# Designing a minibinder against a bacterial sigma factor

The starting design is a 63-residue helical minibinder that lays its first two helices against an ECF-type RNA polymerase sigma factor from Bacillales.

Target: MKEENVKPWLFRMRQGEEEAFQEVYRATRTYAYNLIYFLAPHKQDVDDMMSEVYVELIRSIDRYDVEQPFIPWFNGLIVRQVRNWNRSIWRRFRLLERVKEKGYEAPVAGMEDKLGAISDELEVIPAVEKLSFKLKEIVVLRYYQNCSLEEIAAILQIPLGTVKSRHHLAMKKLREHFEHRINPEEASFHVH

Starting design: GIYEVILQIARVANNPKSRRVMKKLVEFFFFGGPSSDSKEYKELMKEGEEYVERTRRENRRRR

Structure prediction before any mutation:
């Protein structure tokens, strides 16, 4: 996803034009899915989180400053929605609705096909999943979304020093994970 | 259409019920639900429109 692919539609989207929202969805859907997928603790929730992101996009677009880059703003929106989902209240609410609708609807297949492109990083994904959410969001934005540490600080609205320290701790935990995979005799992270 | 109902809900309320109603409409709007002739679409549109009407009436009363 690039700013130029979204930029033509942003002013019209703020005006409430239906076509503009559709075009922004088309330009952003894969990007949003991938970011949500890496952040979500339970991959069966990704489609519901996608819905929440676009609900919030519609509700929040009048607060978006069209003179500012859209992608950092949209990244912040996505992370906030996934963070809200990770809190037990939001997750429990969505689980109850998903169980009800799952009884009448086939499994969501189209989004699962895109997991193939993500699976090329299978050895890294399990290690990232073990990180606390505060560390995970740094790693995902840095290495999957290719954000600088400065951009991450702006997206998350936290001090750059905090980003740097969390990035350092996340890298330390990832390194320890891979060292245990090579030498599994006394794993300190898991007891399974 | 469905988009107009989504915008109307967004303007009248921001609570868990409104988000649930919007979620269903957003899924049809963006993700390609059944055609506008389907019973499911018509029922969902009716639910959304009734929610807006009821909520606007409540907002006008001002408690």
């Amino acid at each position: 996803m690039k700013e130029e692919n979204v930029k033509p539609w942003l002013f019209r989207m703020r005006q409430g034009e239906e076509e503009a929202f559709q075009e922004v969805y088309r330009a952003t859907r894969t990007y949003a899915y991938n970011l949500i997928y890496f952040l979500a603790p339970h991959k069966q929730d990704v489609d519901d989180m996608m819905s929440e992101v676009y609900v919030e996009l519609i509700r929040s677009i009048d607060r978006y400053d069209v003179e500012q880059p859209f992608i950092p703003w949209f990244n912040g929106l996505i992370v906030r929605q996934v963070r809200n989902w990770n809190r037990s209240i939001w997750r429990r609410f969505r689980l109850l609705e998903r169980v009800k609708e799952k009884g009448y609807e086939a499994p969501v297949a189209g989004m699962e096909d895109k997991l193939g492109a993500i699976s090329d990083e299978l050895e890294v994904i399990p290690a990232v999943e073990k990180l606390s959410f505060k560390l995970k969001e740094i790693v995902v934005l840095r290495y999957y979304q290719n954000c600088s540490l400065e951009e991450i600080a702006a997206i998350l609205q936290i001090p750059l020093g905090t980003v740097k320290s969390r990035h350092h701790l996340a890298m330390k935990k990832l390194r320890e994970h891979f060292e245990h995979r090579i030498n599994p005799e006394e794993a300190s992270f898991h007891v399974h | 259409g469905i988009y107009e109902v989504i915008l109307q809900i967004a303007r009248v309320a921001n609570n868990p019920k409104s988000r649930r109603v919007m979620k269903k409409l957003v899924e049809f709007f963006f993700f390609g639900g059944p055609s506008s002739d389907s019973k499911e679409y018509k029922e969902l549109m009716k639910e959304g429109e009734e929610y807006v009407e009821r909520t606007r009436r409540e907002n006008r009363r001002r408690r």

On the binder's first helix, Tyr3 rests against target residues Gly16 to Glu18 and Phe21. Along its second, Arg19 and Lys23 pair with target carboxylates, Met22 and Val26 cover target Val55, and phenylalanines 29 to 31 lie around target Phe21 and Tyr25.

All structures and binding outcomes here come from computation, not measurement. Each round makes changes to the binder and is compared with the reference, the best design up to that point.

## The two binding helices

Round 1 makes Lys23Arg, Glu27Asp and Phe29Tyr, and computed binding goes up sharply. Arg23 keeps the lysine's salt bridge to target Asp48, adds one to Glu52 and no longer crowds target Arg94. Asp27 still hydrogen-bonds to target Ser51 but avoids the like charge of Asp48, while Tyr29 gains hydrogen bonds to target Glu18 and Gln22. Better charge matching may contribute, though no change is tested alone. This design becomes the reference.

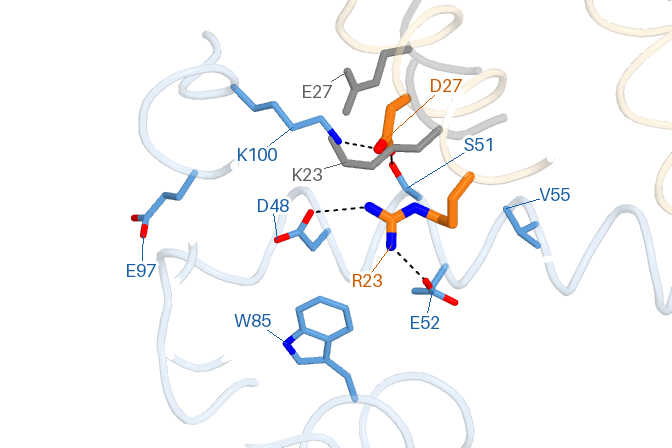
Lys23Arg and Glu27Asp near target Asp48, Ser51 and Glu52, with old side chains gray, new ones orange and target residues blue. Dashes in these pictures mark polar contacts in a single prediction; the text goes by what most predictions agree on, which may be fewer bonds.

Round 2 tries Leu7Gly and Arg23Gln, and the design underperforms badly in silico. The model cannot place it reliably. Glutamine lacks the charge that paired Arg23 with target Asp48 and Glu52. Leu7 only grazed the target, but glycine may destabilize its helix. Neither change is kept.

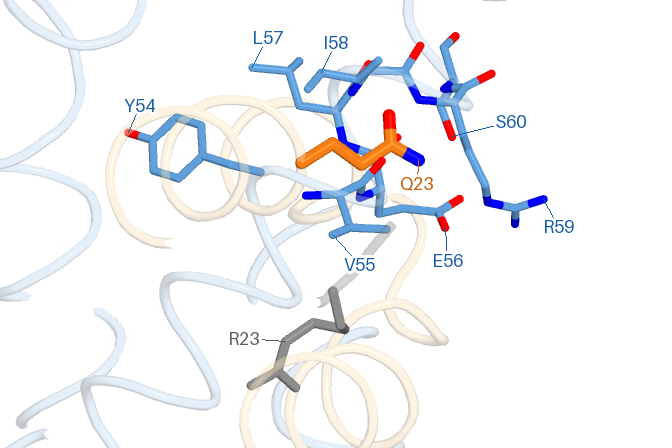
Arg23Gln overlaid on the earlier pose, with target Val55, Glu56 and Arg59.

With Tyr3Glu and Ile6Ser, round 3 is far less likely to bind, by the model. No dependable complex emerges. Tyr3 had hydrogen-bonded to the backbone of target Met13 and, like Ile6, touched target Ile58. Polar replacements probably cover this greasy patch poorly, and both are dropped.

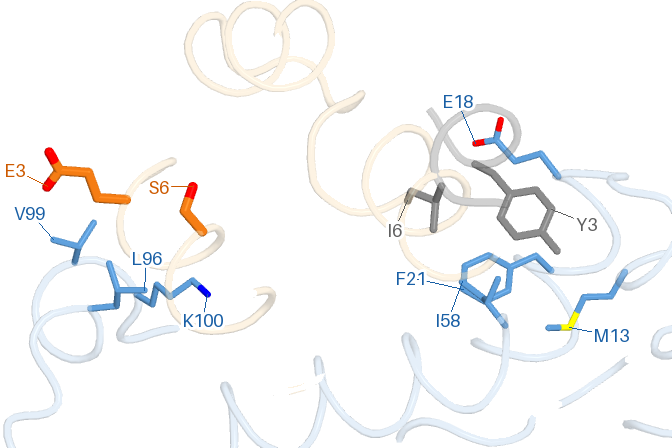
Tyr3Glu and Ile6Ser overlaid on the earlier pose, near target Met13, Phe21 and Ile58.

Round 4 combines Arg11Phe, Asn14Ser and Gly32Asn and is predicted to bind much worse. Its placement is uncertain. Phenylalanine cannot reproduce Arg11's salt bridge to target Asp62 or its hydrogen bond to the Arg14 backbone, and serine may fall short of target Arg59, which Asn14 reached. Gly32 had no lasting contact. The reference stands.

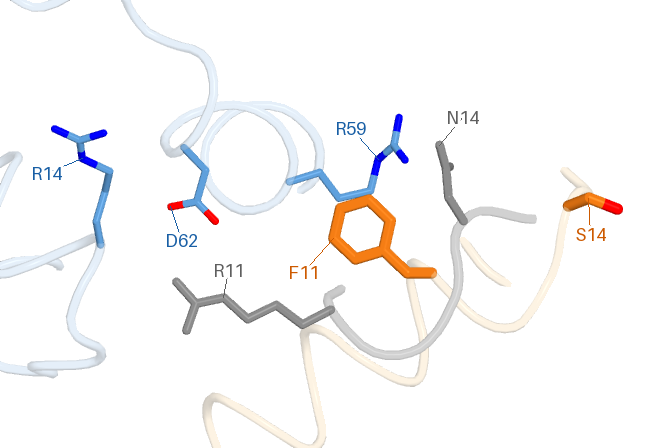
Arg11Phe and Asn14Ser overlaid on the earlier pose, beside target Arg14, Arg59 and Asp62.

In round 5, Arg19His, Val26Ile and Asp27Glu send computed binding steeply down. Arg19 formed salt bridges with target Glu52 and Glu56; histidine, shorter and mostly neutral, offers a hydrogen bond to Glu52 instead. Ile26 shifts from target Ser51 toward Ile58, and Glu27 again approaches target Asp48. Poorer charge matching is a plausible cause, and the changes are discarded.

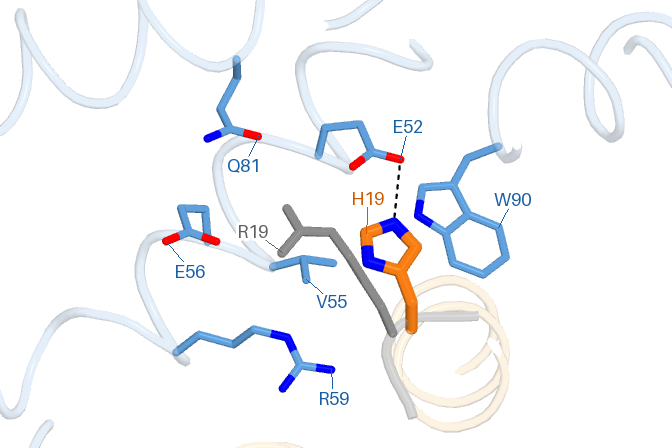
Arg19His among target Glu52, Glu56, Gln81 and Trp90.

## Around target Glu18, Tyr25 and Ile58

Round 6 introduces Glu4Met and Phe30Met and outperforms the reference in silico. Glu4 only skimmed target Gly16, whereas Met4 settles against it and bonds through its backbone to Glu18. Met30 keeps the phenylalanine's contacts with target Tyr25 and Tyr54, trading Phe21 for Met50 and Ser51. A flexible nonpolar chain may fit here more easily, or removing an acid near target Glu18 may help. Both changes carry forward.

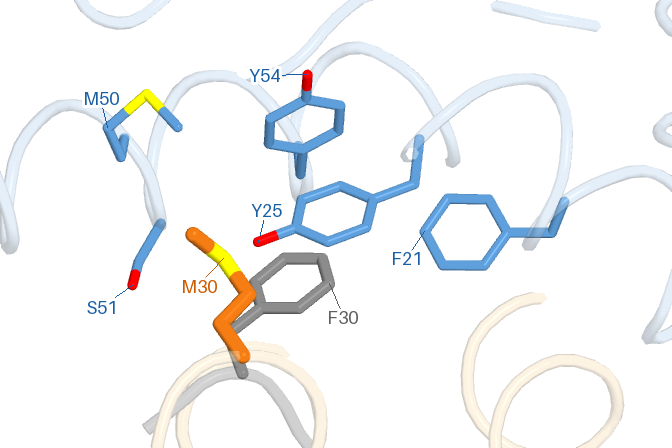
Phe30Met beside target Phe21, Tyr25, Met50 and Tyr54.

Tyr3Phe and Met30Lys, in round 7, are predicted to make binding far worse. Phe3 touches the same residues as tyrosine but loses the hydrogen bonds to target Met13 and Glu18. Lys30 gives up methionine's nonpolar contacts for hydrogen bonds to target Ser51 and the Asp47 backbone. Either loss could be responsible, and the reference is unchanged.

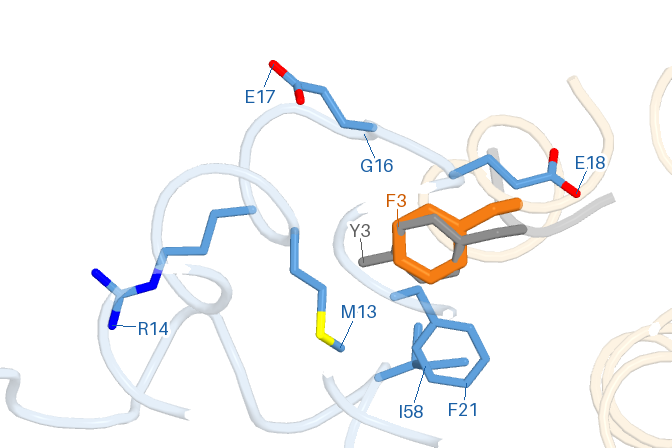
Tyr3Phe against target Met13, Gly16, Glu18 and Phe21.

Round 8 brings Ile6Met, Met22Leu and Arg63Gln, and computed binding rises. Met6 still meets target Ile58, Leu22 still meets target Val55 and Arg59, and position 63 stays clear of the interface. Binder Ala10 gains contact with target Ile58 as Leu7 loses it. These small shifts do not clearly explain the gain. This is the new reference.

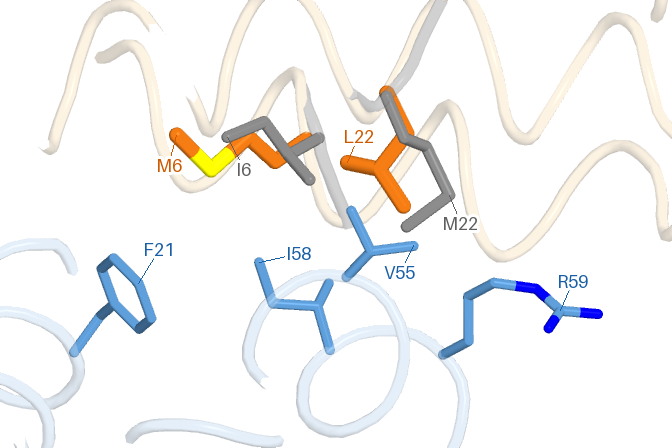
Met22Leu and Ile6Met near target Val55, Ile58 and Arg59.

After Met4Ala, Arg23Lys and Tyr29Phe in round 9, predicted binding is about the same. Ala4 retains the backbone bond to target Glu18, and Phe29 still lies against target Phe21 and Tyr25. Lys23 remains positive but loses arginine's salt bridges, so those pairings, like the Tyr29 hydroxyl, appear dispensable here. The reference is retained.

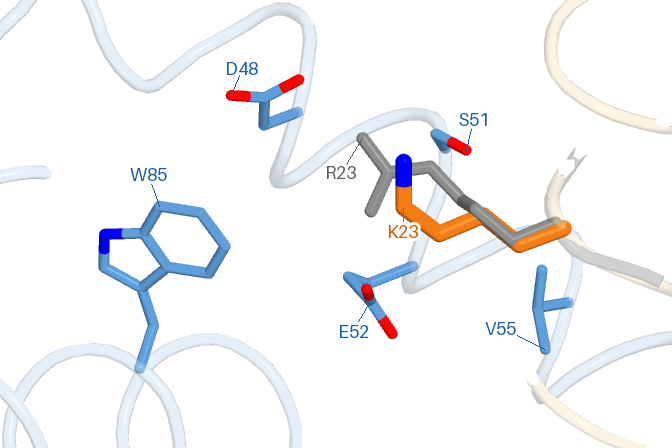
Arg23Lys near target Asp48, Glu52 and Val55.

Round 10, with Ile2Met, Leu7Ile and Phe31Tyr, underperforms by a wide margin in silico. Ile7 makes firmer contact with target Ile58, but Tyr31 only brushes target Asp47, where phenylalanine rested. Binder positions 1, 2 and 4 lose their backbone bonds to target Glu18, suggesting that the start of the helix has shifted. None of the changes is kept.

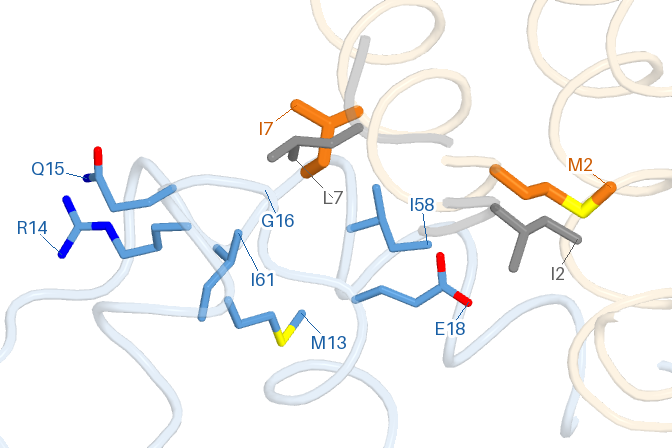
Leu7Ile and Ile2Met with target Gly16, Glu18 and Ile58.

## The surface around target Ser51 and Val55

Round 11 tests Leu22Ile, Val26Ala and Met30Arg, leaving the design much less likely to bind, by the model. Ile22 preserves leucine's contacts, but Ala26 scarcely reaches target Val55. Arg30 hydrogen-bonds to target Ser51 and abandons Met50 and Tyr54. As in round 7, a charge at position 30 may suit this largely nonpolar site poorly. The reference holds.

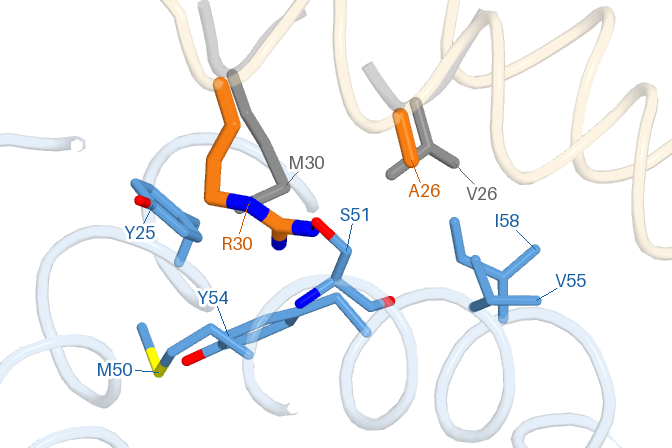
Met30Arg and Val26Ala facing target Tyr25, Ser51, Tyr54 and Val55.

Leu22Met, Val26Ile and Asp27Phe make up round 12, which is predicted to bind worse. Met22 trades target Arg59 for Ile58, and the larger Ile26 leaves target Val55 for Phe21 and Tyr54. Phe27 loses aspartate's hydrogen bond to target Ser51 and finds no replacement. The added bulk seems to bring no better fit, and the changes are dropped.

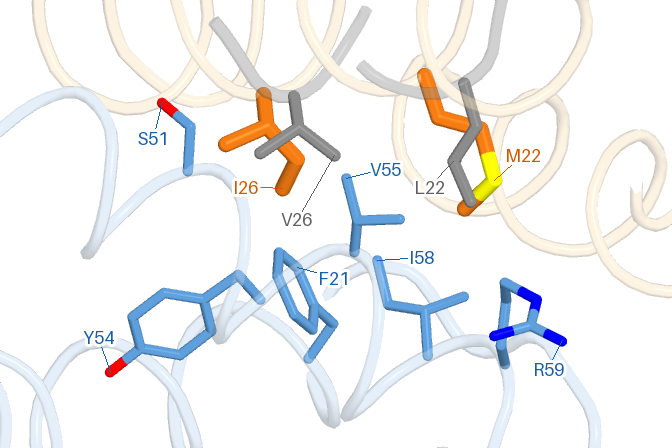
Val26Ile and Leu22Met near target Phe21, Tyr54, Val55 and Ile58.

In round 13, Met30Leu, Phe31Arg and Arg60Ala leave computed binding essentially level. Leu30 reproduces methionine's contacts, consistent with a site that accepts various nonpolar chains. Arg31 loses touch with target Asp47 at no evident cost, and position 60 remains outside the interface. The reference stays.

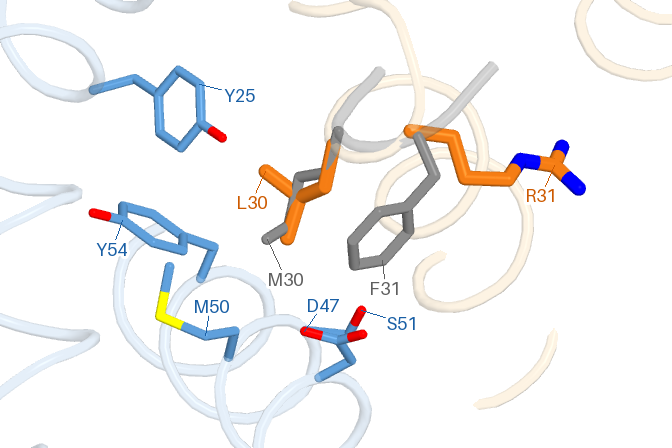
Met30Leu and Phe31Arg near target Tyr25, Asp47, Met50 and Tyr54.

Round 14 pairs Leu22Ala with Tyr29His, and computed binding falls heavily. The model finds no convincing arrangement. Alanine probably leaves target Val55 exposed, while histidine offers target Phe21 and Tyr25 a smaller, more polar ring. Both are set aside.

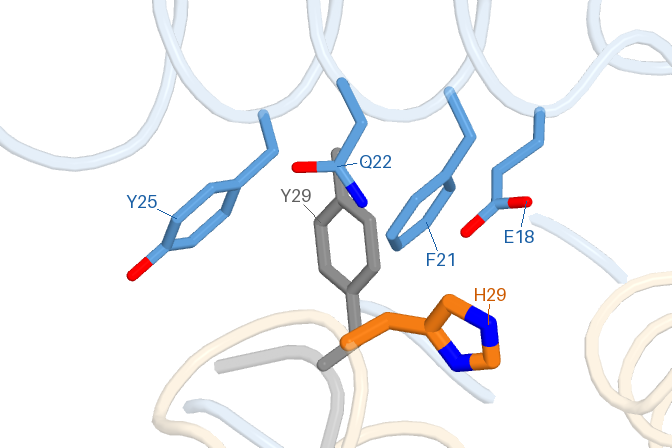
Tyr29His with target Glu18, Phe21, Gln22 and Tyr25.

## Near target Glu18, Glu52 and Glu56

With Arg19Pro, Asp27Leu and Tyr29Phe, round 15 is predicted to bind far worse. Its position on the target is unresolved. Proline removes the salt bridges to target Glu52 and Glu56 and may distort the helix, and leucine cannot hydrogen-bond to target Ser51. Phe29, tolerated in round 9, is a less likely cause. The reference is unchanged.

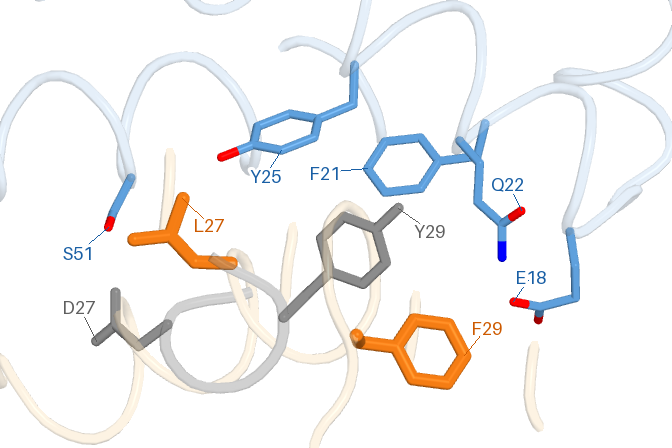
Tyr29Phe and Asp27Leu overlaid on the earlier pose, near target Phe21, Tyr25 and Ser51.

Round 16 applies Ile2Tyr, Leu22Tyr and Asp27Glu and strongly underperforms in silico. No trustworthy complex results. Ile2 bonded to target Glu18 through its backbone, so that change is hard to interpret. Tyrosine may be too large for leucine's place against target Val55, and Glu27 may again approach target Asp48. All are discarded.

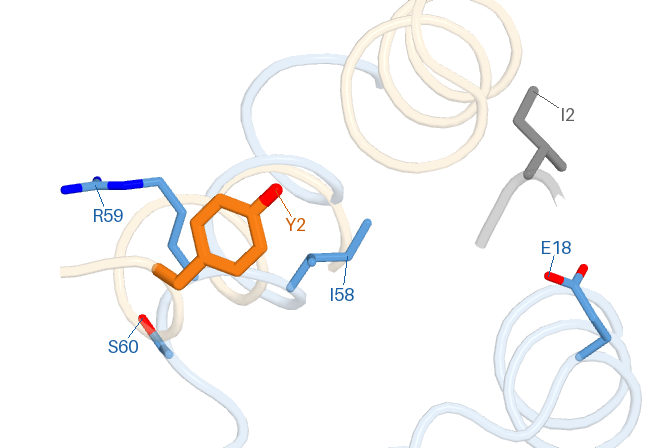
Ile2Tyr overlaid on the earlier pose, with target Glu18 and Ile58.

Tyr3Ile and Arg19Glu make round 17 far less likely to bind, by the model. It cannot be positioned with confidence. Isoleucine lacks the ring and hydroxyl that tyrosine presented around target Met13, and Glu19 would face the like charges of target Glu52 and Glu56. Neither is adopted.

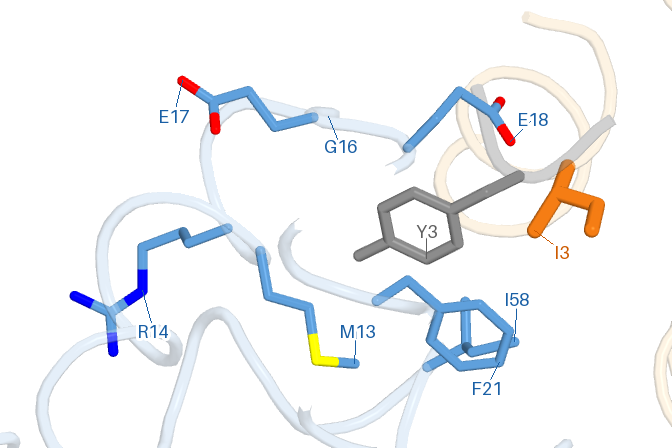
Tyr3Ile overlaid on the earlier pose, beside target Met13, Glu18 and Phe21.

## What the target asks of a binder

The best design comes from round 8 and carries the changes of rounds 1, 6 and 8. It is predicted to bind far better than the start, with a confidently modelled interface.

Final design: GIYMVMLQIARVANNPKSRRVLRKLVDFYMFGGPSSDSKEYKELMKEGEEYVERTRRENRRRQ

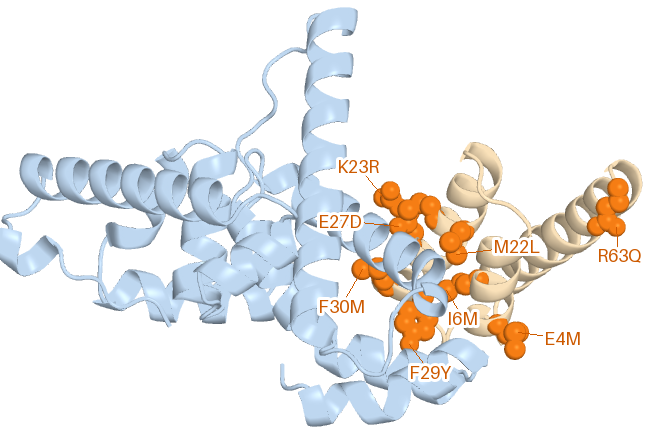
The final complex, with the target pale blue, the binder pale orange and side chains that differ from the start as orange spheres.

Because changes came in groups, preferences at single positions remain inferences. On the binder's first helix, the predictions favor Tyr3 against target Met13 and Phe21, a nonpolar residue at 6 against target Ile58, and backbone hydrogen bonds to target Glu18. They also favor keeping binder Arg11 and Asn14 opposite target Asp62 and Arg59.

On the second helix, they favor Arg19 and a positive residue at 23 facing the target's Asp48, Glu52 and Glu56. Medium-sized nonpolar residues, Leu22 and Val26, suit target Val55, and the short Asp27 suits target Ser51. Around target Tyr25, tyrosine or phenylalanine serves at binder position 29, and methionine or leucine at 30.

The predictions argue against replacing binder Tyr3 or Arg19, placing a positive charge at 30, or making the side chains at 22 and 26 much smaller or bulkier.